User: The target is a transcriptional coactivator p15/PC4 family protein from Burkholderiaceae.

Target sequence: MRANAQTRPQETSTERPVFEVQKSSTQRIRVAHKSYRGRHYVDVRLMVVDRAGEFVPTVQGISIRPELLSAVIQGLMLAAREIGGGLHA

Starting minibinder: MREIIREMVREFKRSDDPAESARRFYRYLERLREEGGASDHLVETALILLDIFFLLFEDVDDEELVRRALLAIASAIEELFSQ

Co-folded model of the target and the binder:
């Protein structure tokens, strides 16, 4: 069947970057569409620069199921209002 | 549930180490998810918001900014639980 250690086609994830923000000179936060085992996620992940100068993914991140995305976005918008607005509200 | 979140917010307001307080709350929410028996979208959402807080603020040295961010996340979680 398999002659050597081939990757399993249905167990590999695919990612399509959507957005990145610079966190520091060596760190970025990447938001990407991620597909794994036929399911879709929004992945938010810390990227760090390696020795070659390339930003690579770290283990620090979250994959968000689509049914939770609306609530997560609402929570982030509420938090952003508190940080950017007055603290007296 | 709401009372526990309100207690969390009070603890964050007076904490000398906001990140440590957030980690304690995170572990509490993880335990709730494991013990709850049924999937609770709000508990999962709260965990995700705290994960994002850690991604953004764990290595930030500005203590006032980190405290403001944690309080904002905590307030957002509280609001979501009240809906």
């Amino acid at each position: 069947m398999r002659a050597n250690a081939q990757t399993r086609p249905q167990e590999t994830s695919t990612e399509r970057p959507v957005f990145e923000v610079q966190k520091s000179s060596t760190q970025r936060i990447r938001v990407a569409h991620k597909s794994y085992r036929g399911r879709h996620y929004v992945d938010v992940r810390l990227m760090v620069v390696d020795r070659a100068g390339e930003f690579v993914p770290t283990v620090q991140g979250i994959s968000i199921r689509p049914e939770l995305l609306s609530a997560v976005i609402q929570g982030l918008m509420l938090a952003a209002r508190e940080i950017g607005g007055g603290l007296h509200a | 549930m709401r009372e526990i979140i309100r207690e969390m917010v009070r603890e964050f307001k007076r904490s000398d180490d906001p990140a440590e307080s957030a980690r304690r709350f995170y572990r509490y929410l993880e335990r709730l998810r494991e013990e709850g028996g049924a999937s609770d979208h709000l508990v999962e959402t709260a965990l995700i918001l705290l994960d994002i807080f850690f991604l953004l603020f764990e290595d930030v040295d500005d203590e006032e900014l980190v405290r403001r961010a944690l309080l904002a996340i905590a307030s957002a979680i509280e609001e979501l639980f009240s809906q």

The structures and binding changes discussed here are computed for each variant, not measured.

How would you describe the impact of the binder change E79D on binding?

Expert: Negative, according to the prediction. E79, on binder helix 4, rests against target L78, while the shorter aspartate hardly reaches it. Binder R68 also loses its hydrogen bond to the backbone of target I83. Glutamate's extra length probably helps cover the leucine.

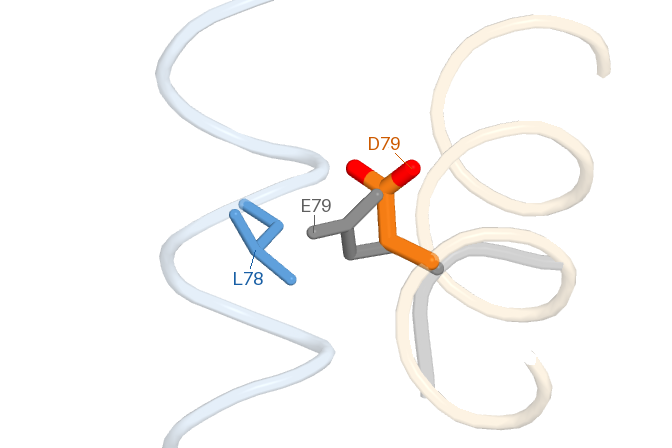
E79D beside target L78, with the old side chain gray, the new one orange and target residues blue. Here and below, any dashes link polar atoms that lie close in one sampled model; the discussion ignores those that don't recur across predictions.

User: Do H41E, A72D and L80I together disrupt association with the target?

Expert: Yes, predicted association is severely disrupted. In the starting design, binder H41 meets target L68, A72 meets target A79, E82 and I83, and L80 meets target Q74. The candidate has no reliable placement. An aspartate near target E82 could be repelled, but the changes cannot be separated.

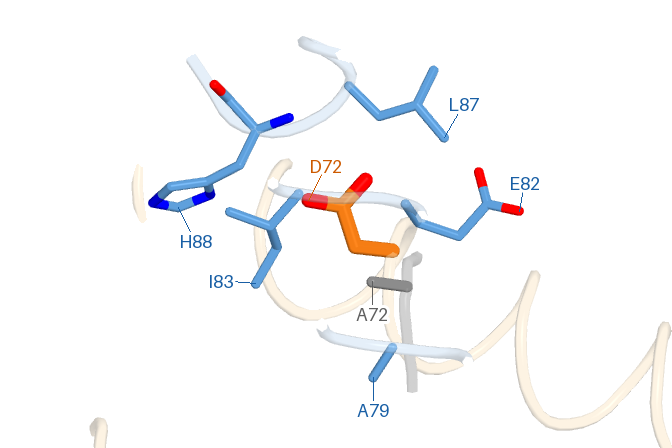
A72D with target A79, E82, I83, L87 and H88.

User: Relative to the running best, would I52R with D59S raise or lower binding?

Expert: Lower it sharply, as modelled. I52, on binder helix 3, touches target L76, and binder loop residue D59 forms a salt bridge with target K23. No convincing complex emerges afterward. Putting a charge against hydrophobic surface and removing an ion pair could both contribute.

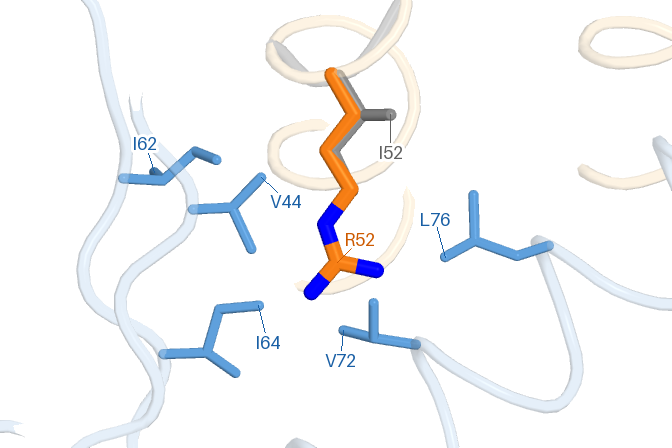
I52R laid onto the earlier design's pose, with target V44, I62, I64, V72 and L76.

User: Would the L56F candidate outcompete the running best for the target?

Expert: Plausibly not; their predicted binding is about even. Either side chain on helix 3 lies against target I29, so the ring finds no new partner, and binder R68 loses its hydrogen bond to target I83. The starting design remains the running best.

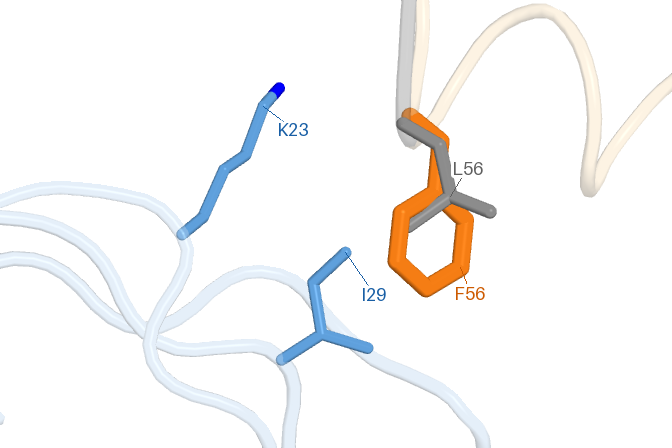
L56F with target K23 and I29.

User: What impact do H41D and T45V have on binding?

Expert: A positive one is predicted, and both are carried forward. On helix 3, D41 keeps histidine's contact with target L68 and adds a salt bridge to target R65. V45 keeps threonine's contacts with target A71 and V72 and also reaches L68. Replacing a hydroxyl with a methyl plausibly suits this nonpolar patch, though neither change can be credited alone.

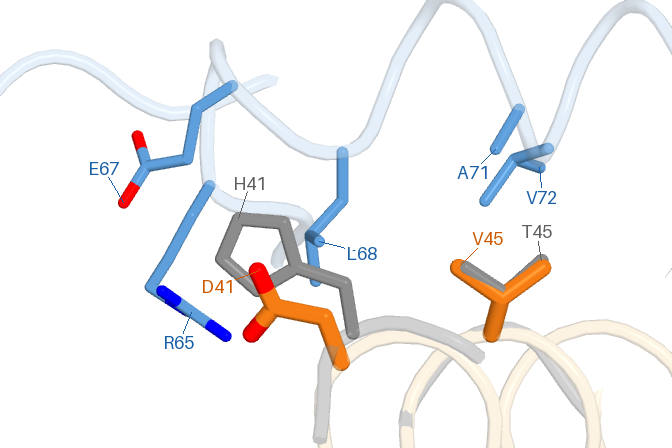
T45V and H41D with target R65, E67, L68, A71 and V72.

User: Does F54Y with A72D disrupt association?

Expert: Yes, association is expected to weaken. Binder position 54 has no consistent target contact with either ring. Binder D72 still sits against target A79, E82 and I83, but brings a negative charge close to E82, which suggests repulsion. The hydrogen bond from binder R68 to target I83 also disappears.

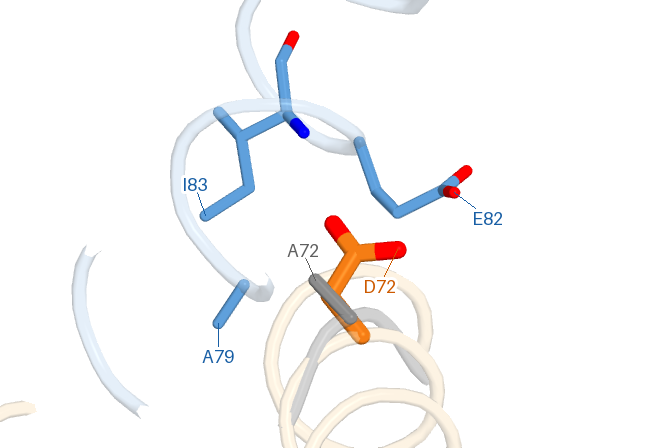
A72D with target A79, E82 and I83.

User: Would A72W be expected to raise or lower binding?

Expert: Lower it greatly, the prediction says. The binder's alanine fits against target A79, E82 and I83, and with tryptophan there is no dependable bound arrangement. This single change suggests that helix 4 lies too close to the target helix here to admit a bulky ring.

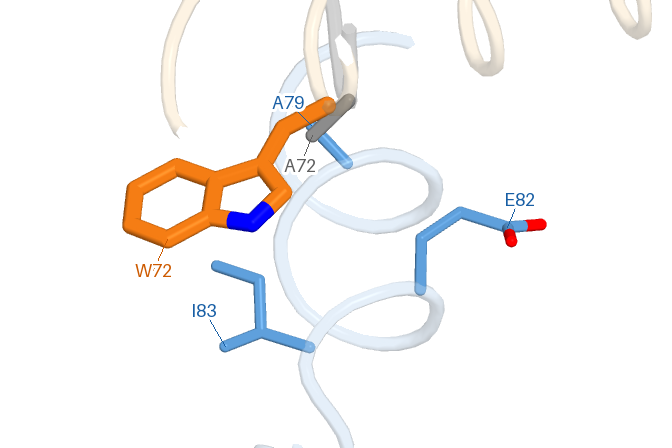
A72W with target A79, E82 and I83.

User: Would L80I alone outcompete the running best?

Expert: Probably not; they look evenly matched in the prediction. Binder L80 leans on target Q74, whereas isoleucine only grazes target A71 and G75. This tolerance hints that L80I is not the main difficulty in its earlier combination with H41E and A72D. Leucine stays.

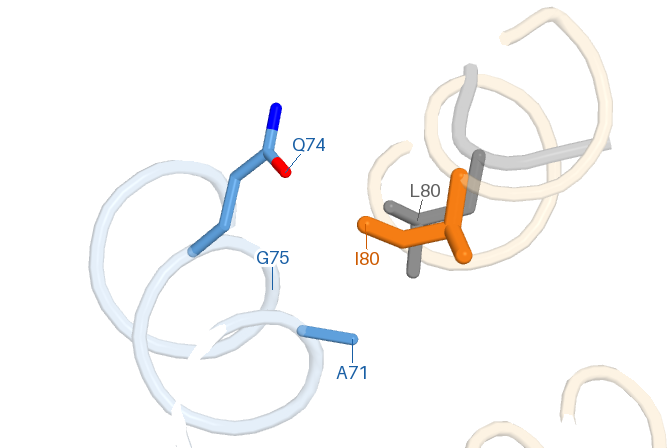
L80I with target A71, Q74 and G75.

User: How would you describe the impact of E44D with R68F?

Expert: Negative for predicted binding. Binder position 44 trades contact with target L68 for a salt bridge to target R65. Binder position 68 trades its hydrogen bond to the target's I83 backbone for packing against E82 and I83. The new contacts apparently do not repay the old, though either change could be responsible.

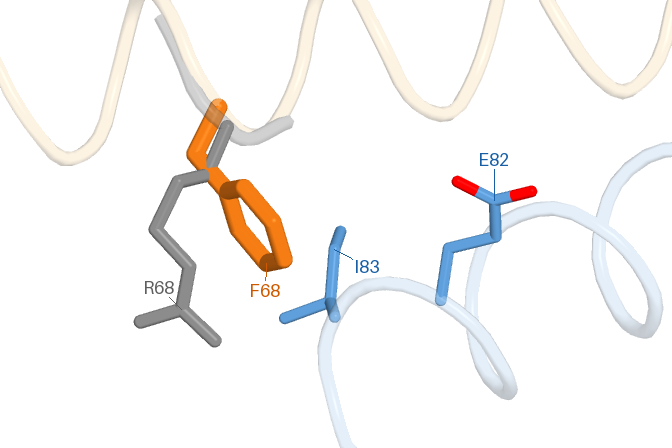
R68F with target E82 and I83.

User: Does R23F disrupt the binder's association with the target?

Expert: No, modelled association is essentially unaffected. This position is on binder helix 2, and neither arginine nor phenylalanine holds a lasting contact with the target, which probably explains the indifference. The change is not kept.

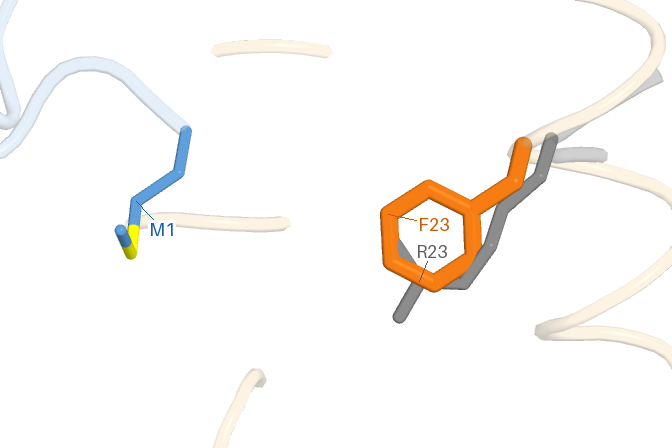
R23F with target M1.

User: Would Y26F, I52V and E79P together raise or lower binding?

Expert: They are predicted to lower it. Binder position 26 stays off the interface, and the smaller V52 still touches target L76. P79 gives up glutamate's contact with target L78, while binder I73 and L80 lose target A79 and Q74, respectively. Proline may distort helix 4, which would fit these losses, but its effect is not isolated.

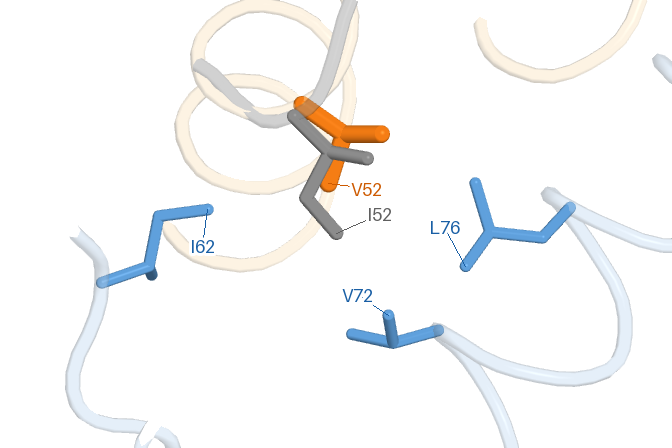
I52V with target I62, V72 and L76.

User: Would the I52F candidate outcompete the running best?

Expert: Yes, it is predicted to, and F52 joins D41 and V45 in the running best. Isoleucine reaches only target L76, while phenylalanine also meets V44, I62 and I64 on the target's strands. Binder L55 loses its contact with V44. The ring seems to fill a hydrophobic pocket between helix and strands more completely.

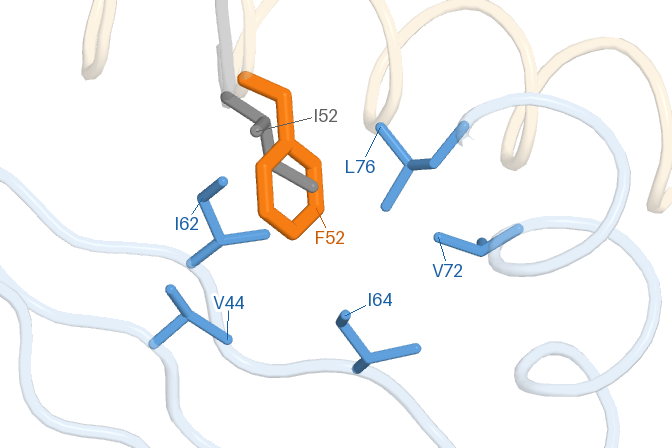
I52F with target V44, I62, I64, V72 and L76.

User: What is the impact of D51F, L55E and D59M together?

Expert: Strongly negative, as computed. In the running best, binder D51 touches target I62 and D59 pairs with target K23. Binder L55 nestles against target I29, L46 and Q60, with a backbone hydrogen bond to K23. The candidate cannot be placed with confidence. Burying a charge at 55 and losing the salt bridge are both plausible causes.

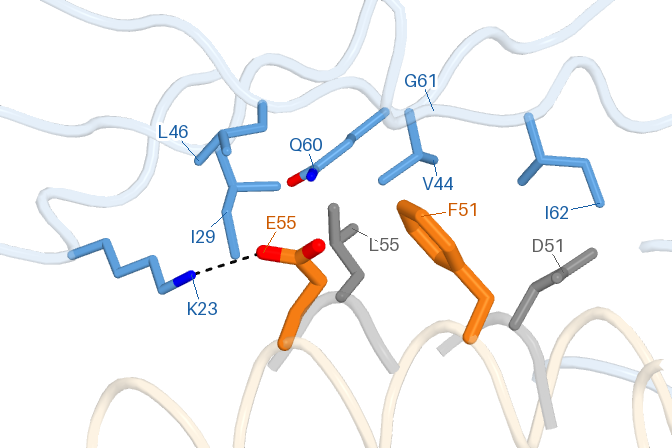
L55E and D51F with target K23, I29, V44, L46, Q60, G61 and I62.

User: Do A69R and A76I disrupt association?

Expert: Yes, severe disruption is predicted. On binder helix 4, A69 faces target I83 and A76 faces target G75 and A79. Enlarging both leaves no trustworthy binding geometry. Small residues let helices approach closely, so either replacement might push them apart.

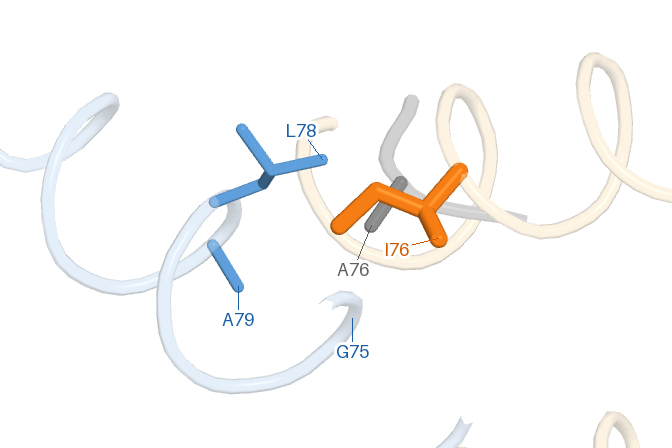
A76I with target G75, L78 and A79.

User: Relative to the running best, would L55Y raise or lower binding?

Expert: Lower it by a wide predicted margin. Leucine's fit against target I29, L46 and Q60 gives way to an uncertain complex. Tyrosine may be too large or too polar for this site, a reading that also fits the candidate containing the charged L55E.

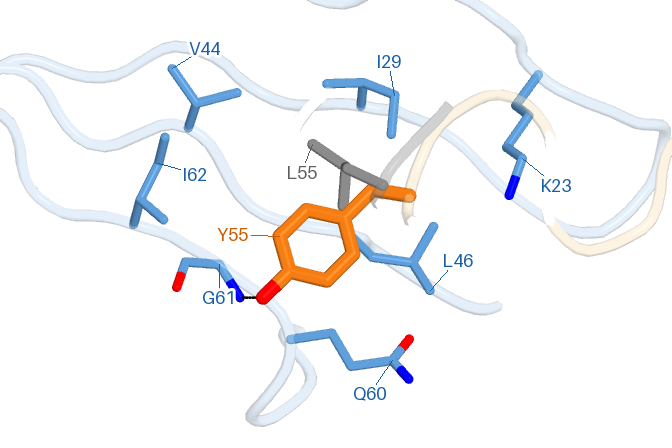
L55Y with target K23, I29, V44, L46, Q60, G61 and I62.

User: Would a candidate with L42K, L71I and A72G outcompete the running best?

Expert: Yes, the prediction favors it, and all three are carried forward. Binder position 42 has no stable target contact before or after. Binder I71 gains a contact with target E82 that leucine lacks. G72 only brushes target A79 and E82, where alanine presses against both and I83. Less bulk may let helix 4 settle more comfortably, but the individual contributions are unknown. Binder L80 also loses target Q74.

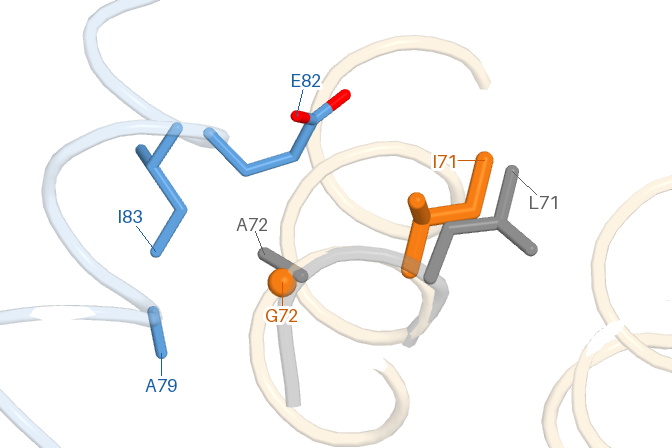
A72G and L71I with target A79, E82 and I83.

User: How would you describe the impact of F25L with D51K?

Expert: Negligible, going by the prediction, so neither is kept. Position 25, on binder helix 2, has no persistent target contact. Position 51 touches target I62 as either aspartate or lysine, suggesting that the sign of its charge matters little.

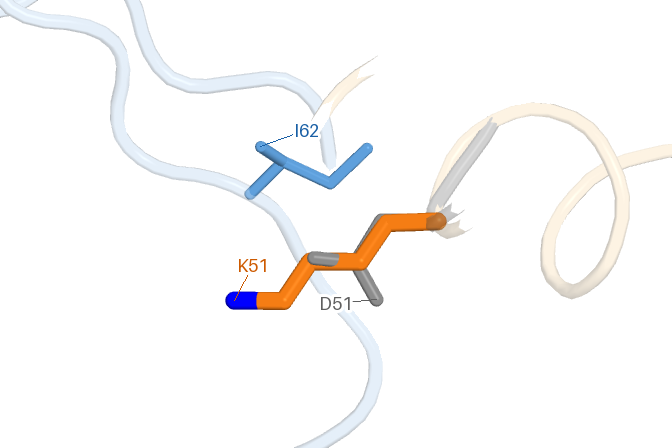
D51K with target I62.

User: Does L49N with G72K disrupt association?

Expert: Yes, computed association suffers greatly. Binder L49 covers target G75 and L76, and G72 skims target A79 and E82; their replacements yield no credible pose. Asparagine puts a polar group on nonpolar surface, and lysine adds bulk where space appears scarce. Either could account for the result.

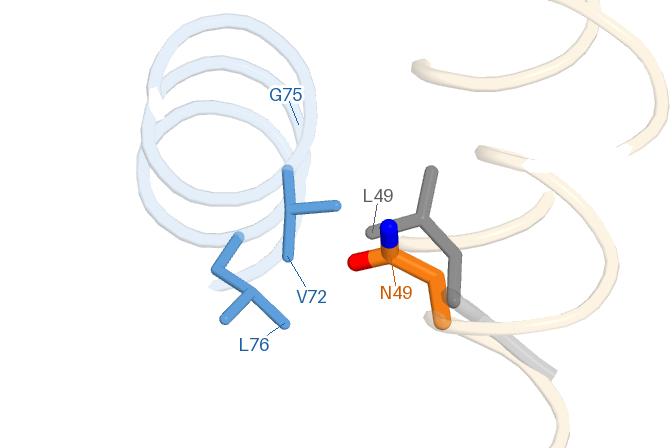
L49N laid onto the earlier design's pose, with target V72, G75 and L76.

User: Would R68K with A69L raise or lower binding?

Expert: Lower it, according to the prediction. Binder position 68 makes only glancing contact with target E82 and I83 either way, and L69 meets I83 as alanine does. Binder L49, L65 and A76 even gain contacts with target V72, I83 and L78, respectively. The contacts do not explain the decline.

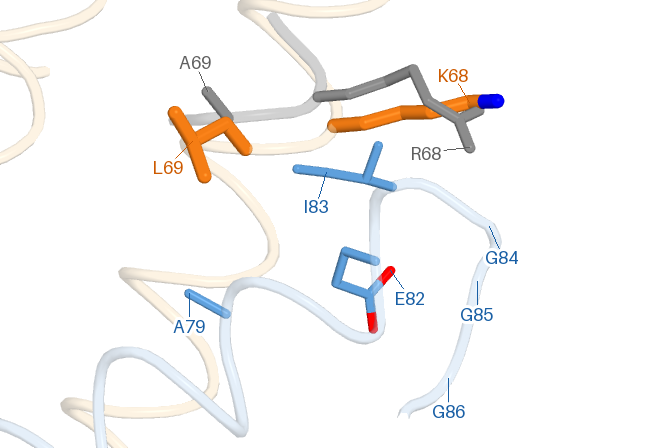
R68K and A69L with target A79, E82, I83, G84, G85 and G86.

User: Which design is best overall?

Expert: The one carrying H41D, L42K, T45V, I52F, L71I and A72G. Its predicted binding is far better than the starting design's, and its interface is modelled with confidence.

Final sequence: MREIIREMVREFKRSDDPAESARRFYRYLERLREEGGASDDKVEVALILLDFFFLLFEDVDDEELVRRALIGIASAIEELFSQ

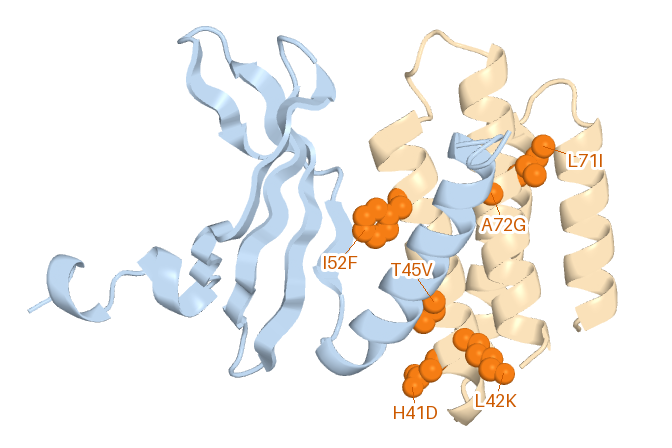
The whole final complex, with the target pale blue, the binder pale orange and side chains that differ from the start as orange spheres.

User: What does this target want from a binder?

Expert: The predictions favor a hydrophobic face on binder helix 3. Its clearest improvement is phenylalanine at 52, spanning target V44, I62, I64 and L76. Binder V45, I48 and L49 cover the neighboring nonpolar surface, and leucine at 55 fits against target I29 and L46. Acidic residues flank this face, with binder D41 pairing with target R65 and D59 with target K23.

On binder helix 4, they favor small residues at 69, 72 and 76, facing the target helix from G75 to I83, and glutamate at 79 to reach target L78. Binder I71 adds contact with target E82. Several of these preferences rest on combined changes and are less certain.

The predictions argue against bulk or negative charge at binder position 72, tyrosine at 55, and probably polar or charged residues at 49, 52 and 55 or proline at 79. Binder positions 23, 25, 51, 56 and 80 appear to tolerate the replacements tried, with no clear gain.